Minibinder design against an Lrp/AsnC family transcriptional regulator

The target is an Lrp/AsnC family transcriptional regulator from Yoonia maritima.

Target sequence: MLDDVDRRILRLLQADPAQPVPELASATGMTAARVTRRLDRLRADGVLMPSQAVIDWRALGFTVEVSLRVTLDKTVPRAFDDFLSAARQVRAVIEIQTFLGRVDVRLSLIARDLPDYQRIYREEILTLPHIADIEALMTVARLKYDESLPL

Starting binder: SRRSRRRREITVYLVMRWNLKTGAPSMSLLVEDDGDDPDEELIAEALREARRTVAENLPILLGMFN

A model of the two together, with the target as the first chain:
């Protein structure tokens, strides 16, 4: 199904995902229109996944990051549906993941500062339906090192 | 480049849990280190920074258990 040209385009994108169509065209010896058509087909076939921007929330003034591990009261028939529907309304929640295990849902939260998080937690999180248990993992230090730095 | 894939990040989380049955609060630190080798000095530096952040904000953090 994939031909040699498709595979070459994919290898080029693997090496540099931001590579523009004109550079792909030059590298493959094809017109930009032909490269674009192949990329569109690769996306339509699900071979090439959509790209997304990664947002640095700290640069936007959000200094608090919390991961909430939630266990729901599964004796309630619609606990997951009710919880997820309500959780999607909480603006501070930037990601929701569901699991098969002791933890049912993980919520990724951002807040401007700790007083803001305290308000969000009390007013917007603890009010969510069907919580049986909750555990908060708040980032309190993050140290980055570049192991390639000259010494 | 393999240089950009060798960045090391040490993250320390404050784990806050309220036991709904007993009412007992708990706080502990959890270290995540994506480095290949243990580095006790780097982990100790990260823990010192984490403890400073917790200490500076302790009244607010304790208030979250109410």
């Amino acid at each position: 199904m994939l031909d040699d040209v498709d595979r070459r385009i994919l290898r080029l994108l693997q090496a540099d995902p931001a590579q523009p169509v004109p550079e792909l065209a030059s590298a493959t010896g094809m017109t930009a229109a032909r490269v674009t058509r192949r990329l569109d087909r690769l996306r339509a076939d699900g071979v090439l996944m959509p790209s997304q921007a990664v947002i640095d929330w700290r640069a936007l003034g959000f200094t608090v990051e919390v991961s909430l591990r939630v266990t729901l009261d599964k004796t309630v028939p619609r606990a997951f549906d009710d919880f997820l529907s309500a959780a999607r309304q909480v603006r501070a929640v930037i990601e929701i993941q569901t699991f098969l295990g002791r933890v049912d849902v993980r919520l990724s939260l951002i807040a401007r500062d700790l007083p803001d998080y305290q308000r969000i937690y009390r007013e917007e999180i603890l009010t969510l339906p069907h919580i049986a248990d909750i555990e908060a993992l708040m980032t309190v230090a993050r140290l980055k090192y570049d192991e390639s730095l000259p010494l | 480049s393999r240089r950009s894939r060798r960045r090391r990040e040490i993250t320390v989380y404050l784990v806050m849990r309220w036991n709904l049955k007993t009412g007992a609060p708990s706080m502990s630190l959890l270290v995540e280190d994506d480095g290949d080798d243990p580095d006790e000095e780097l982990i100790a530096e990260a823990l010192r920074e984490a403890r400073r952040t917790v200490a500076e904000n302790l009244p607010i953090l304790l208030g979250m258990f109410n």

All structures and outcomes here come from computer prediction, and none was measured at the bench.

Candidate 1. M64T shortens a residue near the end of the binder's helix, where Met64 rests against the target's Tyr117 and Gln118. Predicted binding is essentially unchanged, so the starting binder remains the best design so far. Thr64 reaches both of the same partners, which suggests that this spot does not need methionine's length.

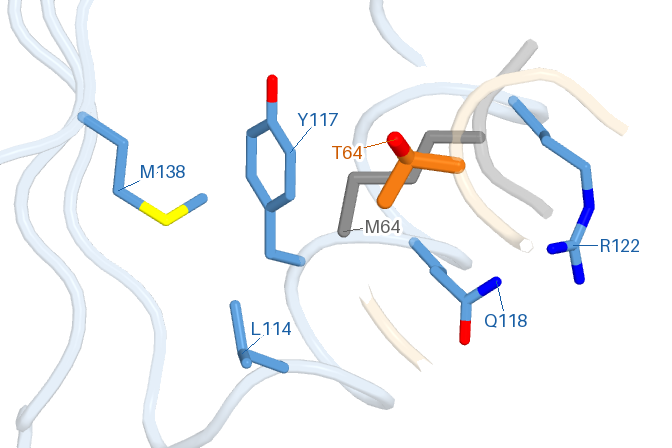
M64T beside the target's Leu114, Tyr117, Gln118, Arg122 and Met138, with the old side chain gray, the new one orange and target residues blue. The close-ups each come from a single predicted structure, whose polar contacts are dashed; some don't hold up in repeat predictions, and the text doesn't count them.

Candidate 2. V12M/Y13S/L42I changes the binder's first strand and its helix. Val12 makes backbone hydrogen bonds and packing contacts with the target's Val140 and Ala141, Tyr13 lies over target residues Leu137 to Thr139, and Leu42 meets the target's Tyr145. Predicted binding is far weaker, and the mutations are dropped. The binder no longer has a reliable placement, so new contacts cannot be read. Methionine may be too long for the middle of the paired strands, but no single mutation can be blamed.

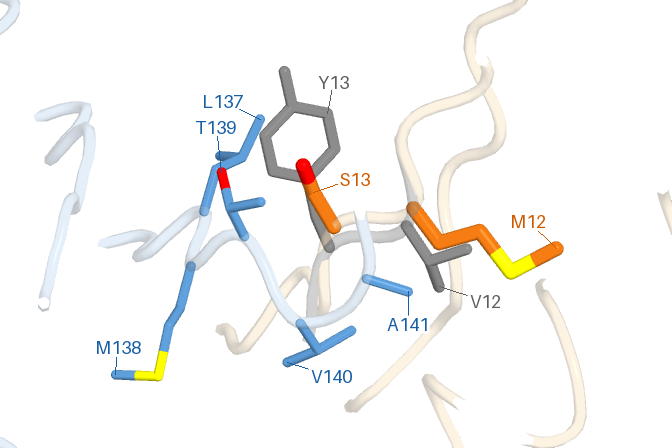
V12M and Y13S with target residues Leu137 to Ala141.

Candidate 3. R8L/Y13S/I60Y replaces Arg8, which pairs its backbone with the target's Tyr145 and forms a salt bridge to Glu147. It also removes the Tyr13 ring from Leu137 to Thr139, and enlarges Ile60, which sits on the target's Leu114 and Pro115. The score is about level, and nothing is kept. Leu8 retains the backbone bond and lies against Tyr145 and Glu147, Ser13 only grazes the target, and Tyr60 keeps isoleucine's partners. The salt bridge and the ring at 13 seem dispensable, although gains and losses could be cancelling.

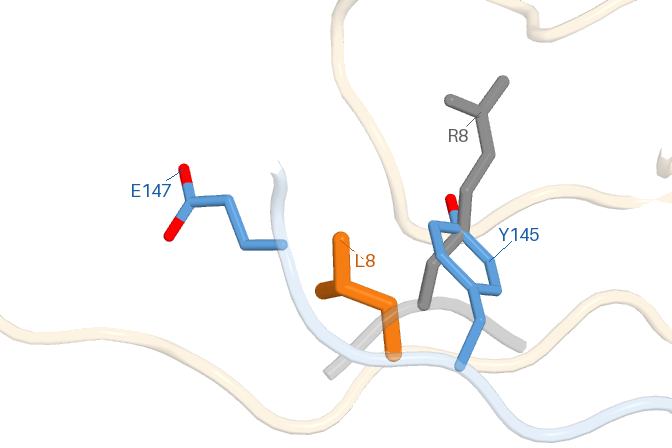
R8L next to the target's Tyr145 and Glu147.

Candidate 4. L29A/L42I/L61F involves Leu29, on the binder's second strand and just within reach of the target's Val140, and two helix residues: Leu42 against the target's Tyr145, and Leu61 against its Leu114 and Met138. This candidate is inferior by the score and is set aside. Ile42 and Phe61 keep those partners, while Ala29 has no lasting contact. Poorer hydrophobic fit is plausible, but the contacts do not identify a cause. L42I is shared with candidate 2, which makes it a suspect without isolating it.

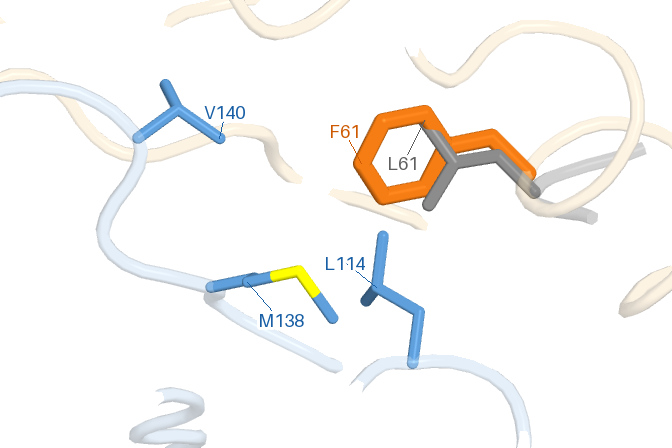
L61F with the target's Leu114, Met138 and Val140.

Candidate 5. I60V trims one carbon from the helix residue that covers the target's Leu114 and Pro115. There is no appreciable change in predicted binding, and Ile60 stays. Val60 holds on to Leu114 and lets go of Pro115, so the proline contact probably contributes little.

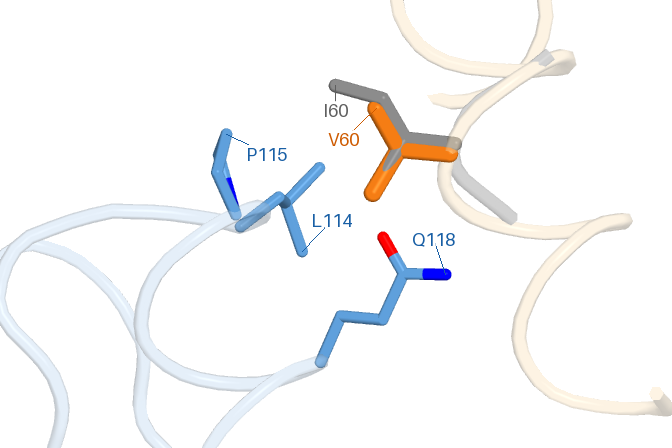
I60V near the target's Leu114, Pro115 and Gln118.

Candidate 6. R7A/E9P/E45D alters three charged binder residues. In the strand, Arg7 leans on the target's Asp146, and Glu9 forms salt bridges with its Arg142 and Lys144. In the helix, Glu45 lies on the target's Leu143 and hydrogen-bonds to Tyr145. By the score the candidate is far inferior, and it is discarded. All three positions largely lose touch with the target, and the binder's Arg8 loses its bridge to Glu147. Proline lacks a backbone NH and tends to distort strands, while aspartate may be too short to reach Tyr145. Either could contribute.

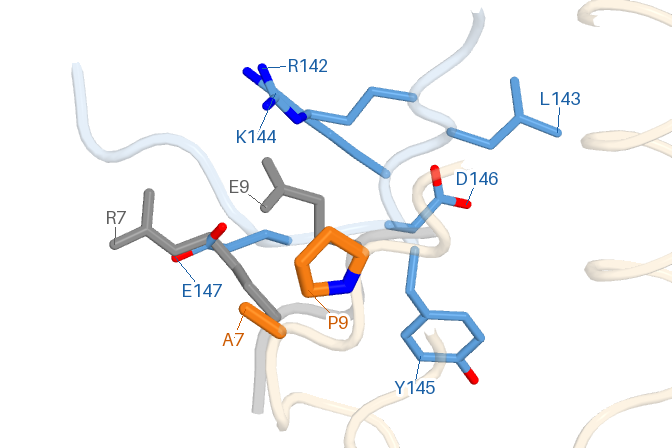
E9P and R7A along target residues Arg142 to Glu147.

Candidate 7. A46N puts a larger, polar side chain where the binder's helix meets the target's Leu143 through Ala46. Predicted binding is weaker, so alanine is retained. Asn46 still touches Leu143 and adds a hydrogen bond to the target's Tyr145, but the binder's Glu49 comes away from Leu143. The likely explanation is that an amide crowds a close, nonpolar contact, at a cost the new bond does not repay.

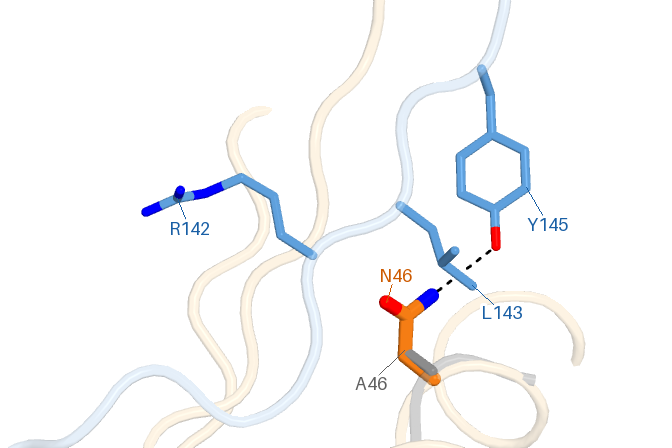
A46N with the target's Arg142, Leu143 and Tyr145.

Candidate 8. G63M adds a side chain near the binder's C-terminus, where the backbone of Gly63 hydrogen-bonds to the target's Arg122. The score hardly moves, and the mutation is not adopted. Met63 only brushes the target's Gln118 and Arg122, and the backbone of the binder's Asn66 takes over the bond to the arginine. One interaction appears to stand in for the other.

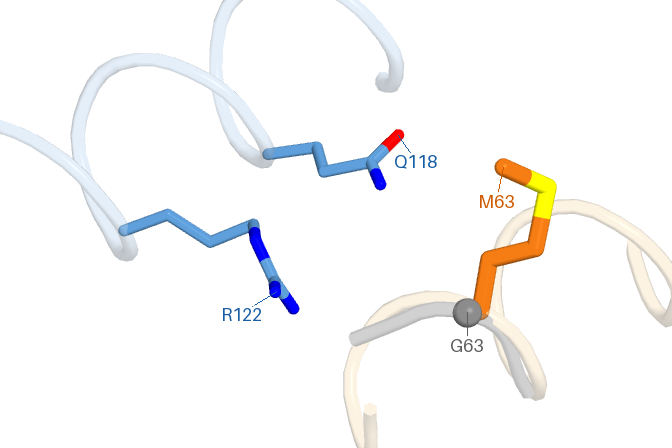
G63M beside the target's Gln118 and Arg122.

Candidate 9. T11I changes a strand residue that makes only glancing contact with the target's Thr139, Ala141 and Arg142. Predicted binding holds steady, leaving the best design so far as it is. Ile11 settles against Arg142, and the binder's Arg17 gains a salt bridge to the target's Glu135. Meanwhile the binder's Arg7 approaches the like-charged Lys144 on the target, which may offset these gains.

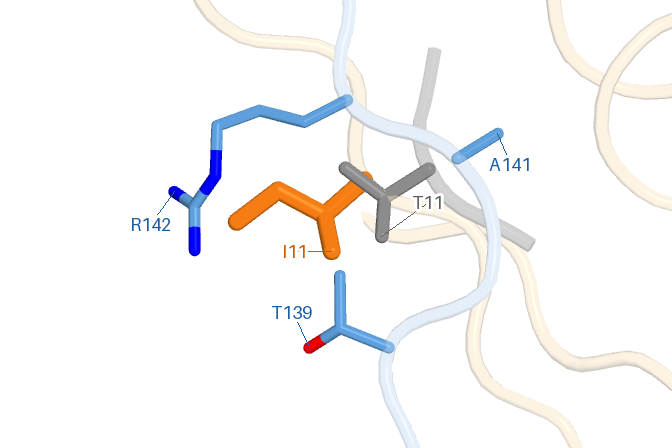
T11I with the target's Thr139, Ala141 and Arg142.

Candidate 10. R7H replaces the arginine at the start of the binder's strand, which lies against the target's Asp146. The two designs are comparable by the score, and Arg7 stays. His7 merely skims the target's Tyr145 and Asp146, suggesting that the arginine contact adds little and was not the main loss in candidate 6.

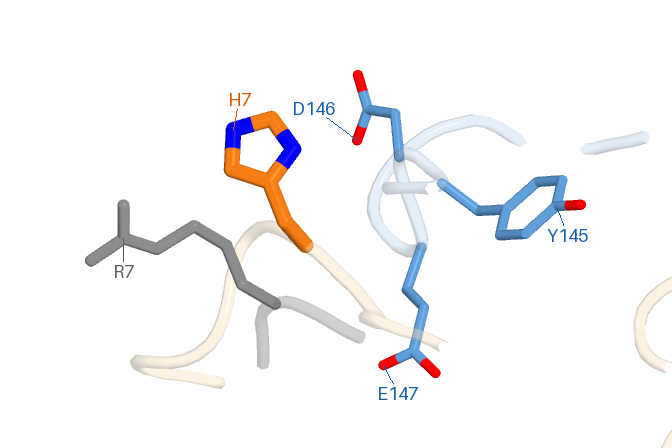
R7H near the target's Tyr145, Asp146 and Glu147.

Candidate 11. I60T brings a small polar residue to the helix position that faces the target's Leu114 and Pro115. Predicted binding is much the same, and the mutation is not kept. Thr60 touches only Leu114. Elsewhere, the binder's Trp18 gains contact with the target's Leu126 and backbone pairing with Ile134, and the binder's Leu20 meets the target's Ile131, with no net benefit. Having accepted tyrosine, valine and threonine, position 60 looks permissive.

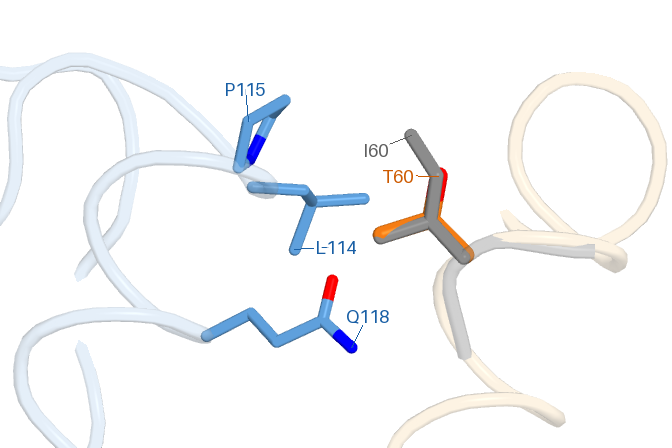
I60T with the target's Leu114, Pro115 and Gln118.

Candidate 12. W18Q sits toward the far end of the binder's first strand, where Trp18 has only faint contact with the target's Asp133 and Ile134. Predicted binding is stronger, and this becomes the best design so far. Gln18 pairs its backbone with Ile134, while the binder's Tyr13 slips off the target's Thr139. A slimmer, polar side chain may let this end of the strand settle more easily. The backbone bond is unlikely to be the whole reason, since tryptophan also makes it in candidate 11.

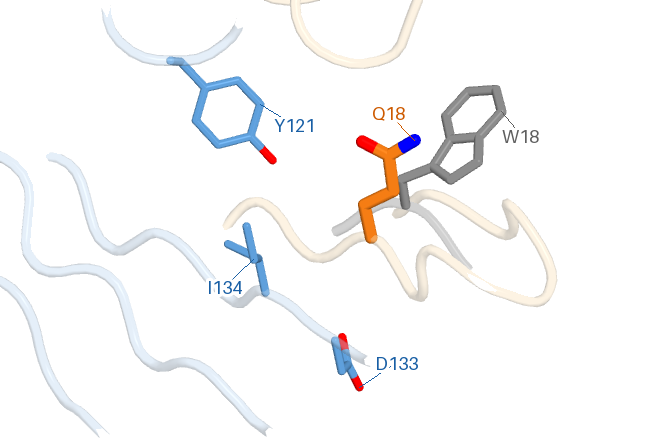
W18Q with the target's Tyr121, Asp133 and Ile134.

Candidate 13. R5N removes a charge from the binder's N-terminal loop, where Arg5 forms a salt bridge with the target's Asp146 in the best design so far. The score shows no clear difference, so Arg5 stays. Asn5 makes only light contact with the target's Gln14 and Asp146 to Leu149. A salt bridge on a loop is probably exposed to water and worth little.

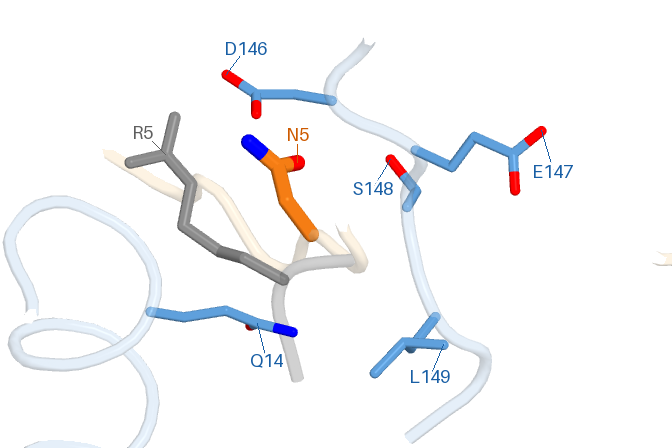
R5N near the target's Gln14 and Asp146 to Leu149, with the old binder overlaid on the new pose.

Candidate 14. S4L/R6L/A50I makes three binder positions more hydrophobic. In the loop, Ser4 grazes the target's Ser148 and Arg6 pairs its backbone with Glu147. In the helix, Ala50 lies against the target's Val140. The result is much weaker predicted binding, and none of the mutations is kept. Leu4 and Leu6 gain contacts with the target's Leu149, and Leu4 also reaches its Gln14. Ile50 still touches Val140, but the binder's Leu14 and Thr53 lose it, including Thr53's hydrogen bond to its backbone. Isoleucine may wedge the helix away, though it is not tested alone.

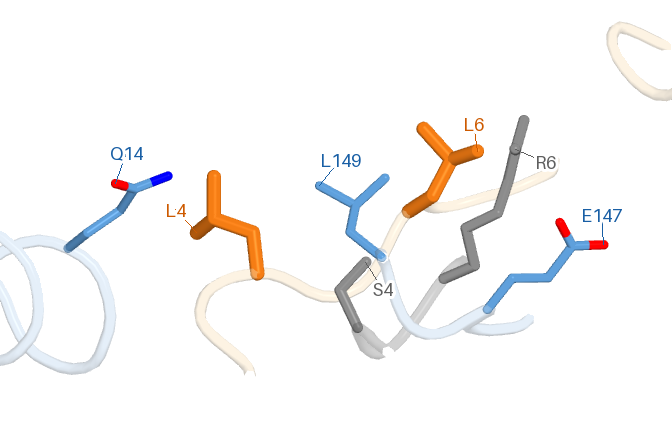
R6L and S4L with the target's Gln14, Glu147 and Leu149, the old binder overlaid on the new pose.

Candidate 15. M16F places a ring in the binder's strand, where Met16 pairs its backbone with the target's Ala136 and rests on Ala136 and Met138. It is inferior by the score, so methionine stays. Phe16 keeps the Ala136 contacts but loses Met138, and a new hydrogen bond from the binder's Gln18 to the target's Tyr121 does not make up the difference. A rigid ring probably fits this space less well than a flexible chain.

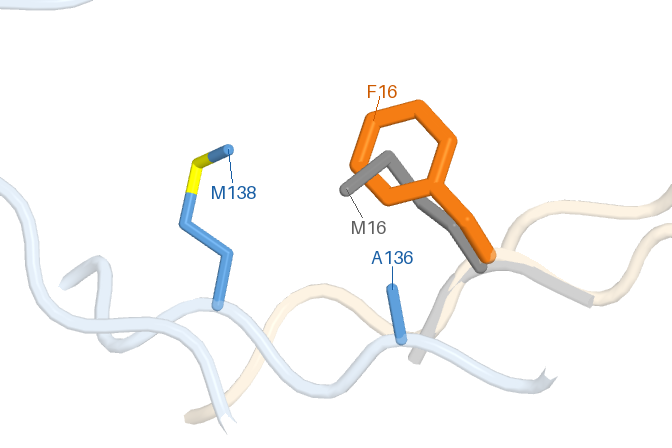
M16F against the target's Ala136 and Met138.

Candidate 16. L29F enlarges the second-strand residue that only just reaches the target's Val140. Predicted binding is neither stronger nor weaker, and Leu29 is retained. Phe29 makes fuller contact with Val140, but other binder residues already surround that valine, so more coverage may add little.

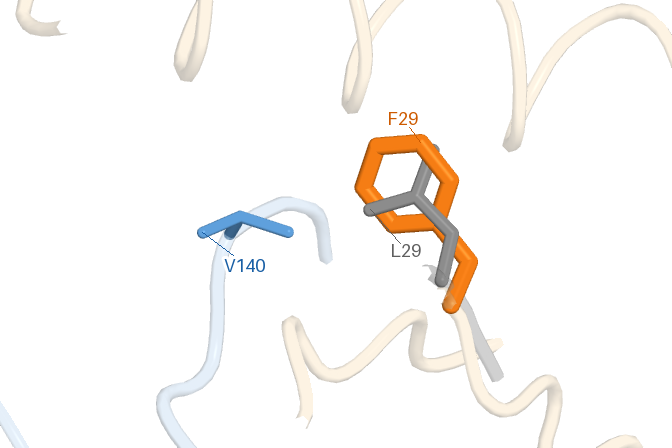
L29F with the target's Val140.

Candidate 17. K21E/P25V/A50G reverses the charge of Lys21, a loop residue marginally touching the target's Asp73 and Ala132. It also replaces Pro25, in the second strand with no stable target contact, and shrinks Ala50, which lies on the target's Val140. The candidate is superior by the score and, with Gln18 carried forward, becomes the best design so far. Glu21 rests on Ala132 despite the like charge of Asp73 nearby, Val25 stays off the target, and Gly50 only skims Val140 and Ala141. The binder's Ile10, Arg17 and Gln18 gain contacts with the target's Tyr145, Asp133 and Tyr121, respectively. Valine may steady the binder's sheet, and glycine may give the helix room, but no mutation can take the credit alone.

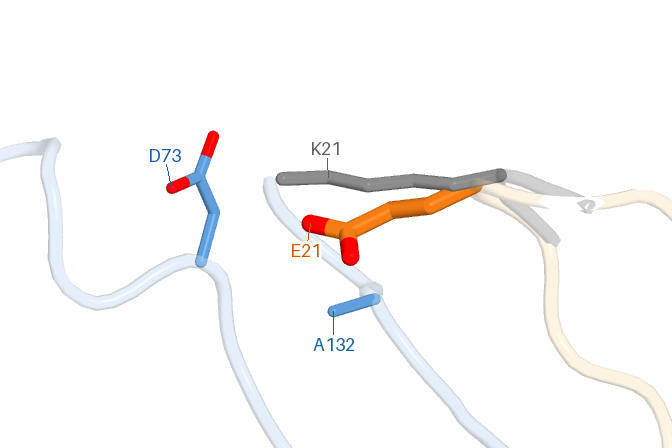
K21E near the target's Asp73 and Ala132.

Candidate 18. E9L swaps the strand glutamate that forms salt bridges with the target's Arg142 and Lys144 for a neutral residue. Predicted binding is about equal, and Glu9 stays. Leu9 lies against both side chains without the charge pairing. This suggests that the loss in candidate 6 owes more to proline or E45D than to the missing salt bridges.

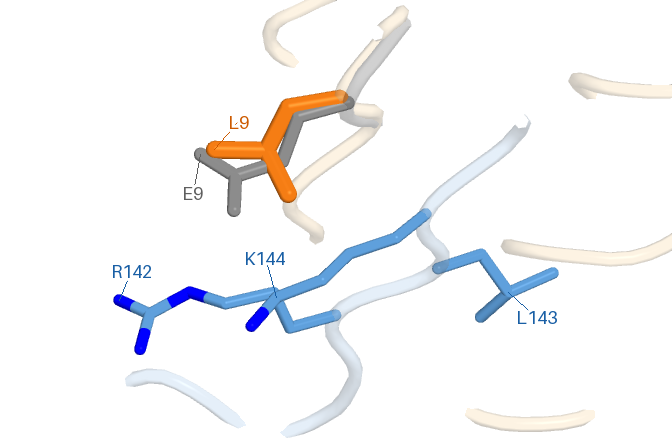
E9L with the target's Arg142, Leu143 and Lys144, the old binder overlaid on the new pose.

The best design overall is candidate 17, which carries W18Q/K21E/P25V/A50G. Its predicted binding is far stronger than that of the starting binder, and its interface is modelled with confidence.

Final binder: SRRSRRRREITVYLVMRQNLETGAVSMSLLVEDDGDDPDEELIAEALREGRRTVAENLPILLGMFN

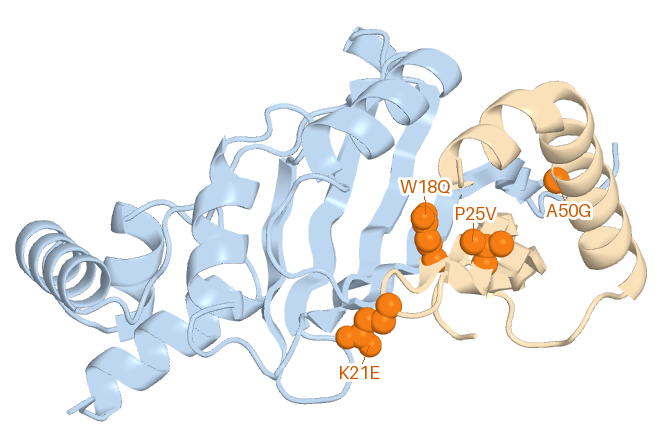
The final complex, with the target pale blue, the binder pale orange and side chains that differ from the start as orange spheres.

For this target, the predictions favor a binder that pairs its backbone along the whole stretch from Ala132 to Glu147, here through the even-numbered binder positions from 6 to 20. Along that stretch, nonpolar Val12 and Leu14 cover the target's Val140, and Leu20 meets its Leu126 and Ile131. Methionine is preferred to phenylalanine at 16. Glutamine is preferred to tryptophan at 18, where it can hydrogen-bond to the target's Tyr121.

The binder's helix supplies the other part of the interface. Leu42 and Glu45 meet the target's Tyr145, Thr53 hydrogen-bonds to the backbone of Val140, and Leu61 covers Leu114 and Met138. The predictions favor small residues where the helix passes close to the target: alanine at 46 against Leu143, and probably glycine or alanine at 50 beside Val140.

Binder positions 60, 63 and 64 tolerate change, and the salt bridges from 5, 8 and 9 appear optional. Asparagine at 46 and phenylalanine at 16 each weaken predicted binding on their own. Proline at 9, methionine at 12, isoleucine at 42 or 50 and aspartate at 45 are also best avoided, though each is seen only alongside other mutations.